# Fitting an antibody Fv to a Devosia LuxR-family protein

The target, a LuxR-family regulatory protein from an unclassified Devosia (possibly just one domain of it), poses a problem of mixed chemistry. The site has a helix carrying both hydrophobic and charged side chains, followed by a loop with exposed backbone. A binder has to cover the greasy surface while finding partners for the polar groups around it.

Target sequence: METTIVLEHELTPREEEVLGLILAGNTNKRIGAILGISPRTVEVHRLHIMVKFHAANIVDLCIRCRDWAPKTRVVSKQLEAVGAR

Starting Fv: VH: DVQLQESGPSLVKPSQTLSLTCSVTGDSVALGFWSWIRKFPGNRLEYMGYVNSEGDTDYNPSLKSRISITRDTSKNQYYLDLNSVTTEDTATYYCANQHPPYWGQGTLVTVSA VL: DIVLTQSPATLSVTPGNSVSLSCRASQSISNDLHWYQQKSHESPRLLIKFASTLESGIPSRFSGSGSGTDFTLSINSVETEDFGMYFCQQIKTVLSTFGGGTKLEIK

This is the structural model for those sequences.
């Protein structure tokens, strides 16, 4: 049994990748290029992330994600390695 | 809390451009997805289009040749322009975001000669 | 375009009874579907997110189920305040679409 709060924080693996890149300040175009998907697909993931966190904007998302950890540290590290660094 | 408020004319003549403003408080139009949605007589809802945080837009194909959605981040407003209106465009127009889904109160626009 | 078909168009119910409203998608949208309620002279109110997640502040008599193409909104023990219009919205794309609505009215 999962609570409403847990459901709001539960992301798909792709959404976790996108969230990490959003928090790093990347544009939809840049995220799309990094992940090999269209900017329109990135938009869908961004919308779903914002709905799942009930976040009004990127600042609110950052606050709500402060204690968030991806389910796998390896995926999180791979996202940073692929990012615009 | 986020609040959205539509403003603009309540009566527009056929062939003119319908121009509406959405004023937003409690959130920035520079962030997220900002939409226009209308409700026709008979209670049918139509999603008209949106502008995203990067200023990019996408529009309902049925409206694509007539619709424009723009924003002014310094005023924290976004806008609907619908060209060449007919009586079929009579509807209640809402501005809304999609995360979380906050809606304005709606404004009735009548297109009549 | 993803078309959402809601049925029935009108549903008459005596308060206290339970009802189910249907929304069918023209193609699979996974669980990317919201349910809204709209009462006369009000803006739409979100009830259910992602097919089955109850929005905060919405009474637990509301529930959603389904995935893919067939979705159901259920209201257990309808109350007089529940009468009005109900809409489904697909969110598989940011440029979304709505169903035609179901009017819930007192029998």
């Amino acid at each position: 049994m999962e609570t409403t709060i847990v459901l709001e924080h539960e992301l798909t693996p792709r959404e976790e990748e996108v969230l990490g890149l959003i928090l790093a300040g990347n544009t939809n175009k840049r995220i799309g290029a990094i992940l090999g998907i269209s900017p329109r697909t990135v938009e869908v993931h961004r919308l779903h992330i914002m709905v799942k966190f009930h976040a009004a904007n990127i600042v609110d998302l950052c606050i709500r994600c402060r204690d968030w950890a991806p389910k796998t540290r390896v995926v999180s590290k791979q996202l940073e390695a692929v990012g615009a660094r | 809390d986020v609040q959205l408020q539509e403003s603009g004319p309540s009566l527009v003549k056929p062939s003119q451009t319908l121009s509406l403003t959405c004023s937003v408080t409690g959130d920035s139009v520079a962030l997220g997805f900002w939409s226009w949605i209308r409700k026709f007589p008979g209670n049918r809802l139509e999603y008209m289009g949106y502008v995203n945080s990067e200023g990019d837009t996408d529009y309902n194909p049925s409206l694509k040749s007539r619709i424009s959605i723009t924003r002014d981040t310094s005023k924290n407003q976004y806008y609907l322009d619908l060209n060449s209106v007919t009586t079929e465009d009579t509807a209640t127009y809402y501005c809304a975001n999609q995360h979380p889904p906050y809606w304005g109160q709606g404004t009735l626009v009548t297109v009549s000669a | 375009d993803i078309v959402l078909t809601q049925s029935p168009a009108t549903l008459s119910v005596t308060p206290g009874n339970s009802v189910s409203l249907s929304c069918r998608a023209s193609q699979s949208i996974s669980n990317d579907l919201h349910w809204y309620q709209q009462k006369s002279h009000e803006s739409p109110r979100l009830l259910i997110k992602f097919a089955s997640t109850l929005e905060s502040g919405i009474p637990s008599r509301f529930s959603g189920s389904g995935s893919g193409t067939d979705f159901t909104l259920s209201i257990n023990s309808v109350e007089t305040e529940d009468f009005g219009m109900y809409f489904c919205q697909q969110i598989k794309t940011v440029l979304s679409t709505f169903g035609g609505g179901t009017k819930l009215e007192i029998k």

Every structure here is computed, and every verdict on binding comes from a prediction about the interface, not from measurement. Numbering is sequential along each chain. Antibody residues are marked VH or VL, and unmarked residues belong to the target. Each mutant is compared with the parent sequence, the best design up to that point.

## The helix face and its adjoining loop

The first substitution is VL Val94Trp, in CDR-L3, where valine rests against Glu43, Val44 and Leu47. Predicted affinity decreases sharply. The mutant has no reliable pose, so the cause is an inference: a spot that fits valine probably lacks room for an indole.

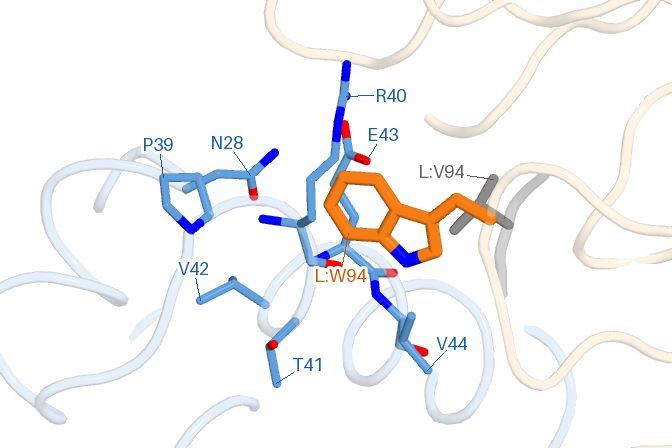
VL Val94Trp is overlaid on the parent pose near Arg40, Glu43 and Val44, with the old side chain gray, the new one orange and target residues blue. Only one of the repeated predictions is pictured each time, with dashes for its possible hydrogen bonds; the text follows the consensus of the predictions, so the two can differ.

VH Pro100Ser alters a CDR-H3 proline that lies against His54 and Ala56. The mutant is about as likely to bind, by the model. Serine only grazes Ala55 and Ala56, while VH Phe33 picks up Met50 and VH His99 trades Leu47 for Ala56. The proline ring seems dispensable, and the parent sequence stays.

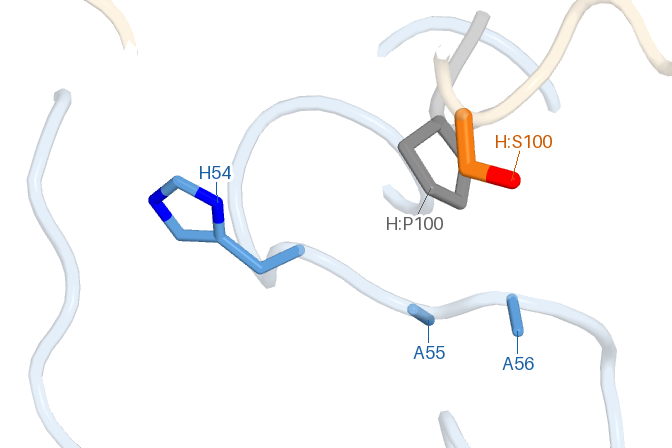
VH Pro100Ser is shown with His54, Ala55 and Ala56.

VH Leu31Asn and VH His99Gly come together. The CDR-H1 leucine touches Asn57, and the histidine covers Leu47 and Met50 while hydrogen-bonding to the Ala55 backbone. The pair is predicted to stabilize the complex and enters the parent sequence. VH Asn31 still meets Asn57, whereas VH Gly99 only brushes Leu47, Met50, Val51 and Ala55. VH Pro100 now reaches Ala55, and VL Glu55 sits near Glu8. Glycine may let CDR-H3 settle closer, or asparagine may suit its polar neighbor, but the two effects cannot be separated.

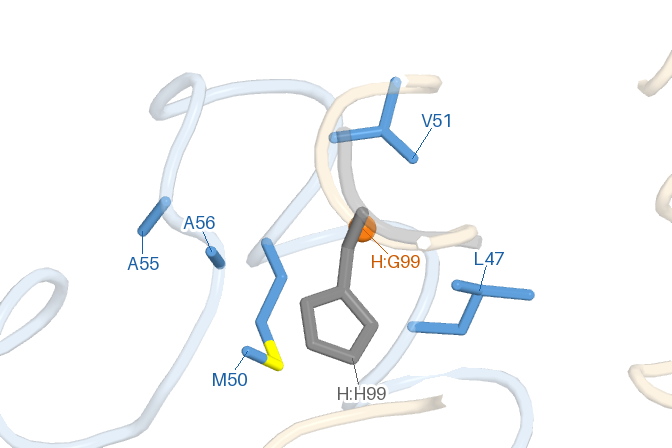
VH His99Gly is shown with Leu47, Met50, Val51, Ala55 and Ala56.

## The rim near Glu8

VL Glu55His replaces the CDR-L2 carboxylate that lies close to the like charge of Glu8. Predicted affinity is essentially unchanged, and the substitution is not kept. Histidine makes only glancing contact with His54, and any relief of repulsion appears to count for little.

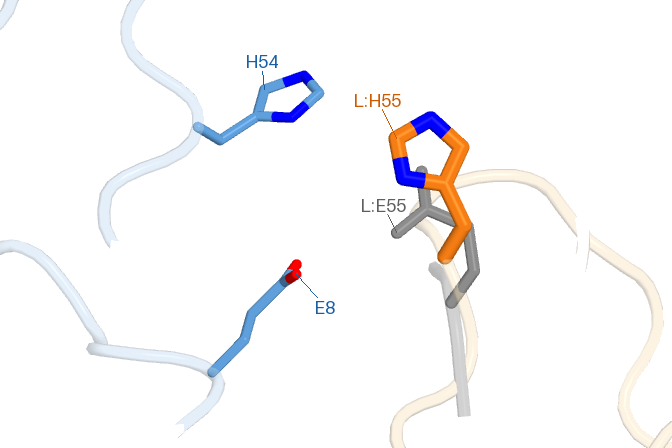
VL Glu55His is shown with Glu8 and His54.

VL Glu55Asn puts a neutral amide in place of the same glutamate near Glu8. The mutant is expected to be neither a stronger nor a weaker binder, so glutamate remains. Asparagine has no lasting contact with the target. Taken together, these mutants suggest an exposed position where water softens the opposition of the charges.

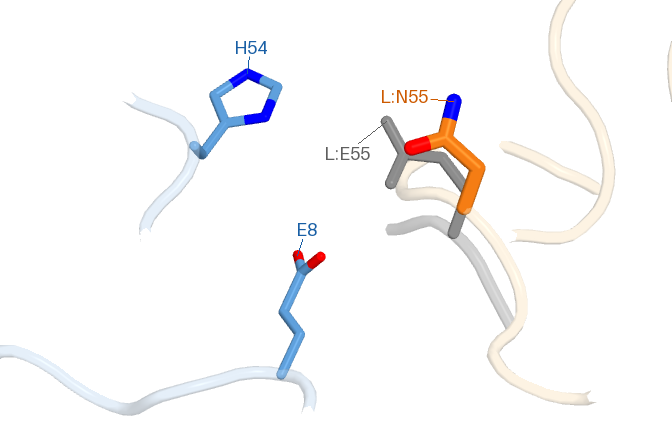
VL Glu55Asn is shown with Glu8 and His54.

## From Arg40 to His54

In CDR-H2, VH Asn52Arg changes an amide that hydrogen-bonds to Glu43. This mutant is much less likely to bind, by the model, and no dependable pose emerges. Arginine could pair with glutamate in principle, but it is probably too long for this gap and may also be repelled by nearby Arg46.

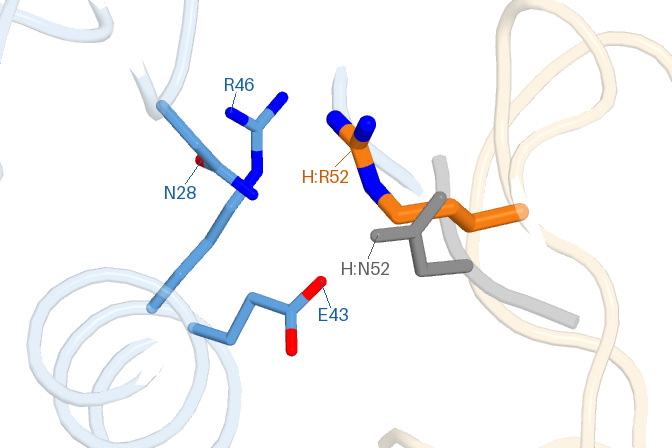
VH Asn52Arg is shown with Asn28, Glu43 and Arg46.

The next mutant combines VH Asp58Asn with VH Gly99Tyr. The aspartate lies against Arg40 in a salt bridge, and the glycine skims Leu47, Met50, Val51 and Ala55. The combination is predicted to destabilize the complex. Its pose is uncertain, and either the lost charge or a ring crowding the helix could be responsible.

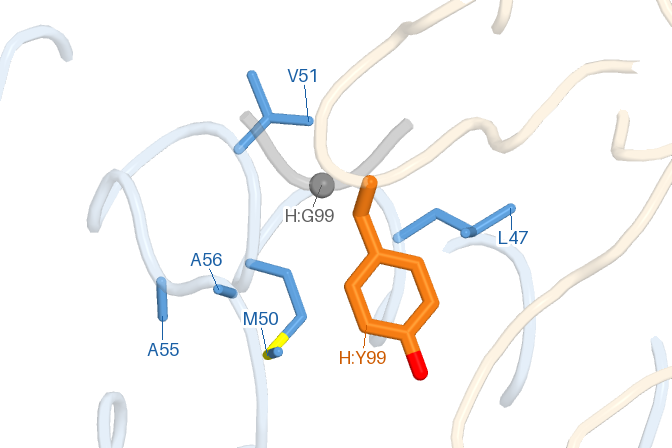
VH Gly99Tyr is shown with Leu47, Met50, Val51, Ala55 and Ala56.

VH Tyr102His changes a CDR-H3 tyrosine that hydrogen-bonds to His54. Predicted affinity holds level, and tyrosine is retained. The shorter histidine makes no persistent target contact, which suggests that this peripheral bond is worth little.

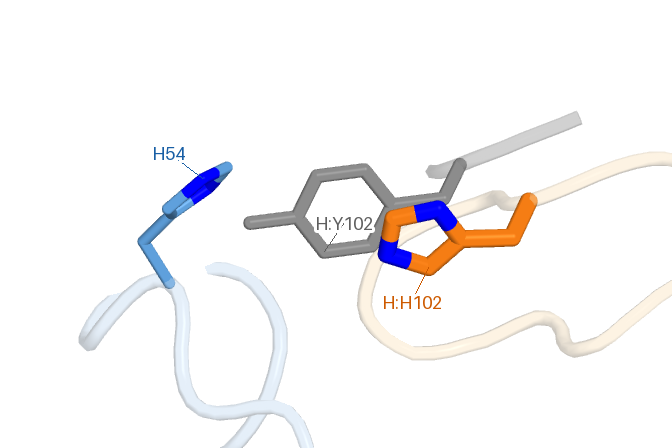
VH Tyr102His is shown with His54.

VH Gln98Glu is paired with VL Asp32Asn. The CDR-H3 glutamine sits against Leu47, and the CDR-L1 aspartate against His48. The result is expected to be a far weaker binder, and it cannot be placed on the target with confidence. Although both substitutions preserve shape, one puts a charge beside a hydrophobic side chain and the other removes a charge beside a histidine. Either could be costly.

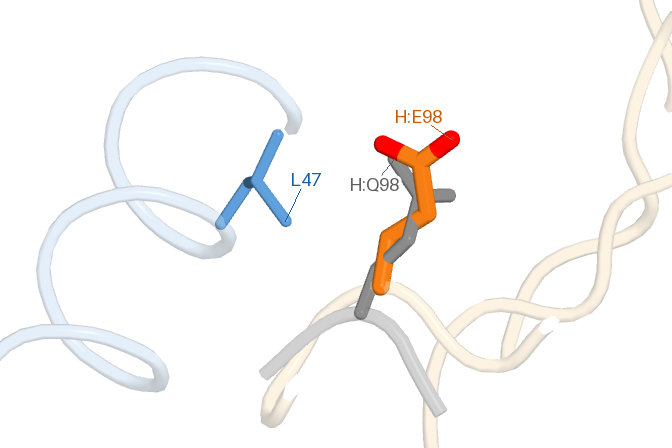
VH Gln98Glu is shown with Leu47.

## The His54 loop and the N-terminal edge

VH Pro100Tyr revisits the proline, which in this parent sequence contacts His54, Ala55 and Ala56. Predicted affinity increases, and tyrosine is carried forward. It packs against His54 and hydrogen-bonds to it through the backbone, while VH Asn31 loses contact with Asn57. Serine also freed this backbone from the proline ring, without predicted benefit in the earlier parent, so the aromatic side chain is the likelier source of the gain.

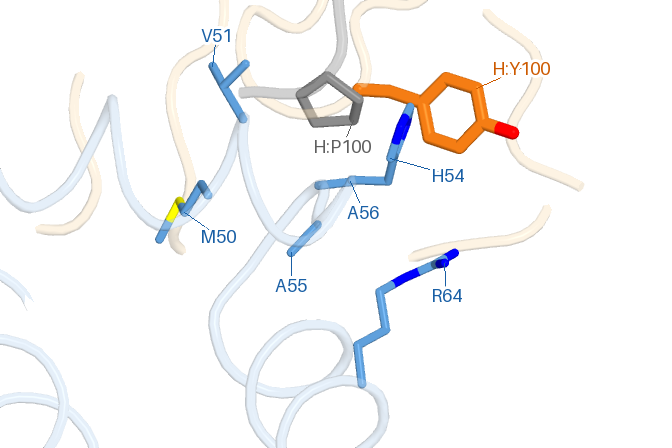
VH Pro100Tyr is shown with Met50, Val51, His54, Ala55, Ala56 and Arg64.

VL Thr53Lys replaces a CDR-L2 threonine that leans on His9. The mutant is more likely to bind, by the model, and becomes the parent sequence. Lysine holds no stable contact, so the contacts do not explain the result. Longer-range attraction to Glu8 and Glu10 is possible, although removing the charge of VL Glu55 made no predicted difference.

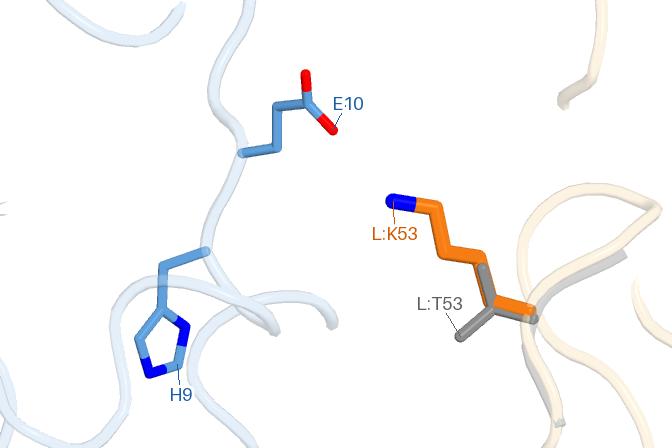
VL Thr53Lys is shown with His9 and Glu10.

## Across the helix to Asn57 and Ile58

VH Asp58Tyr and VL Ile91Trp introduce aromatic rings in both chains. The aspartate forms the salt bridge with Arg40, and the CDR-L3 isoleucine hydrogen-bonds to His48 through its backbone. Together they are predicted to destabilize the complex severely. Tyrosine packs against Arg40 without the salt bridge, and tryptophan keeps the backbone bond while reaching Leu47. VL Asp32 gains a hydrogen bond to His48, but VL Val94 exchanges Leu47 for Arg40, and VH Tyr50 loses its hydrogen bond to Arg40. The new packing probably fails to repay the disruption. Both mutants lacking VH Asp58 fare worse, though each carries another substitution.

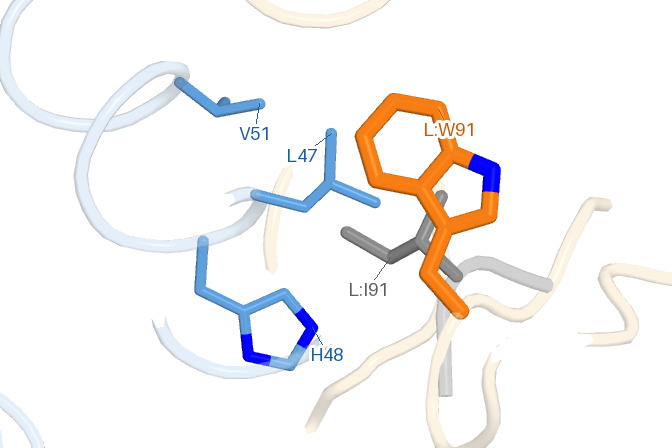
VL Ile91Trp is shown with Leu47, His48 and Val51.

VH Asn31Leu and VH Tyr100Pro restore two starting residues. The asparagine now touches Ile58, and the tyrosine contacts His54 and Ala56, with its backbone bond to His54. Predicted affinity decreases steeply. Leucine meets Asn57 and Ile58, and proline meets His54, Ala55 and Ala56, but the backbone bond is gone. So are the hydrogen bonds from VH Ser28 to Asn57 and from VH Asn97 to Ala56, and the contact of VH Phe33 with Met50. This fits the earlier benefit of tyrosine, while the share due to VH position 31 remains unknown.

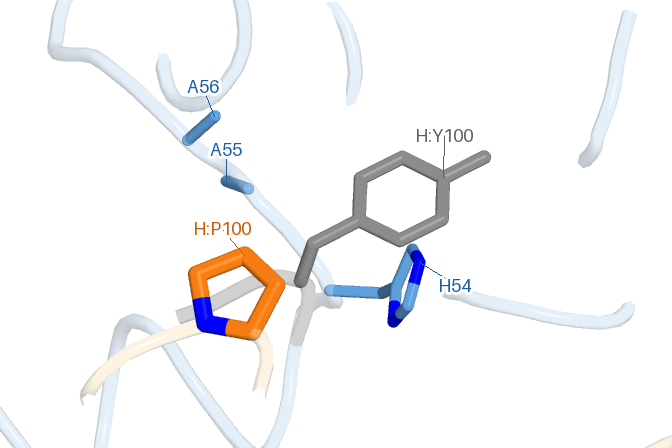
VH Tyr100Pro is shown with His54, Ala55 and Ala56.

VH Gly32Ser adds a side chain where CDR-H1 lightly touches Met50, Ala56 and Asn57. The mutant is expected to be a weaker binder. Serine hydrogen-bonds to the Ala56 backbone and contacts Asn57, and some other contacts form at Asn57 and Arg40. However, VH Ser28 loses its backbone bond to Asn57 and VH Phe33 leaves Met50. Even a small side chain may be enough to push this loop out of place.

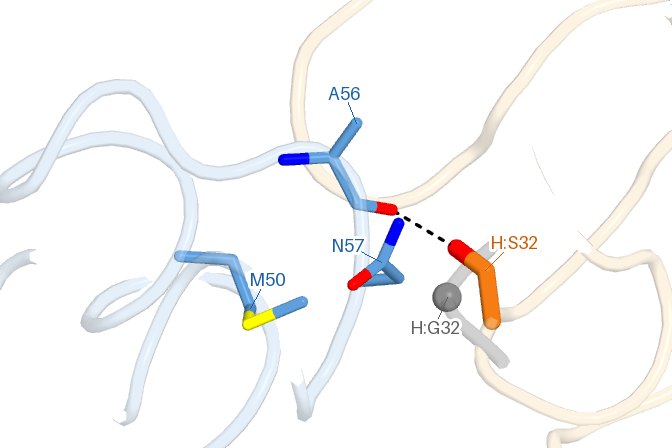
VH Gly32Ser is shown with Met50, Ala56 and Asn57.

VH Ser53Val alters a CDR-H2 serine in faint contact with Arg46, Met50 and Ile58. Predicted affinity stays about the same, and serine is kept. Valine packs against those same residues and VL Glu55 gains a hydrogen bond to His54, but VH Tyr100 loses its backbone bond there. The gains and the loss may cancel, or each may matter little.

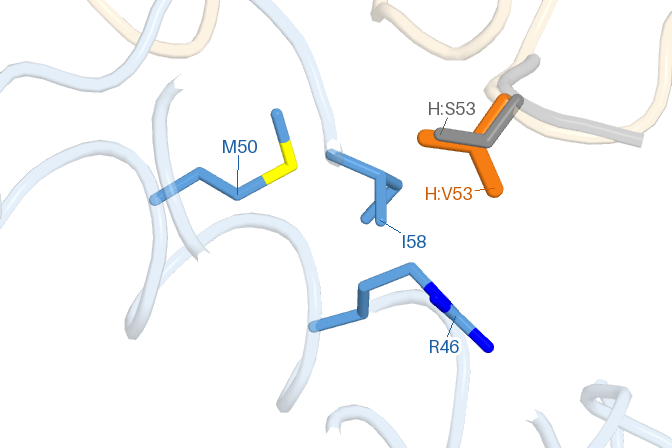
VH Ser53Val is shown with Arg46, Met50 and Ile58.

## What the target asks of a binder

The best design carries VH Leu31Asn, VH His99Gly, VH Pro100Tyr and VL Thr53Lys. It is far more likely to bind than the starting Fv, by the model, although confidence in its interface is only moderate.

Final Fv: VH: DVQLQESGPSLVKPSQTLSLTCSVTGDSVANGFWSWIRKFPGNRLEYMGYVNSEGDTDYNPSLKSRISITRDTSKNQYYLDLNSVTTEDTATYYCANQGYPYWGQGTLVTVSA VL: DIVLTQSPATLSVTPGNSVSLSCRASQSISNDLHWYQQKSHESPRLLIKFASKLESGIPSRFSGSGSGTDFTLSINSVETEDFGMYFCQQIKTVLSTFGGGTKLEIK

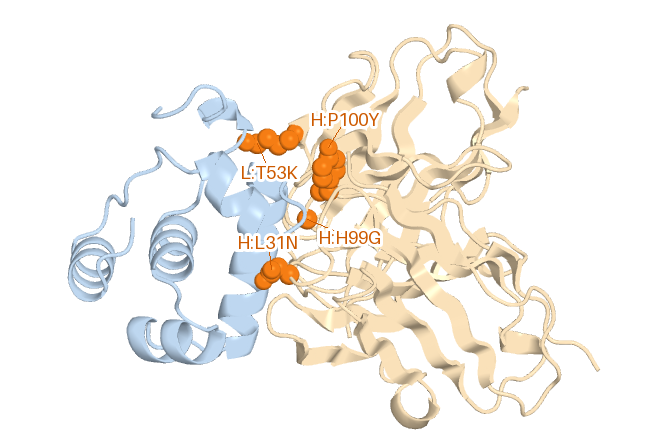
The final complex has the target in pale blue, the binder in pale orange and the side chains that differ from the start as orange spheres.

The predictions favor a close hydrophobic fit along the helix, with VH Phe33 over Leu47 and Met50, a compact VL Val94 against Val44 and Leu47, and VL Phe50 over His48, Val51 and Lys52. Polar partners surround this core. VH Tyr50 and a short amide at VH Asn52 meet Glu43, while VH Asp58 pairs with Arg40 and VH Glu54 with Arg46. Of these residues, only VL Val94 and VH Asn52 are tested alone.

At the target's loop, the predictions favor tyrosine at VH 100 against His54 and glycine at VH 32, with VH Asn31 and VH Gly99 supported as a pair. They also prefer lysine at VL 53, for unclear reasons, and tolerate the changes tried at VL 55, VH 53 and VH 102.

They argue against tryptophan at VL 94 and arginine at VH 52. More tentatively, they discourage bulk at VH 99 or VL 91 and changes of charge at VH 58, VH 98 or VL 32. An added contact is of doubtful value here if it costs the neighboring residues theirs.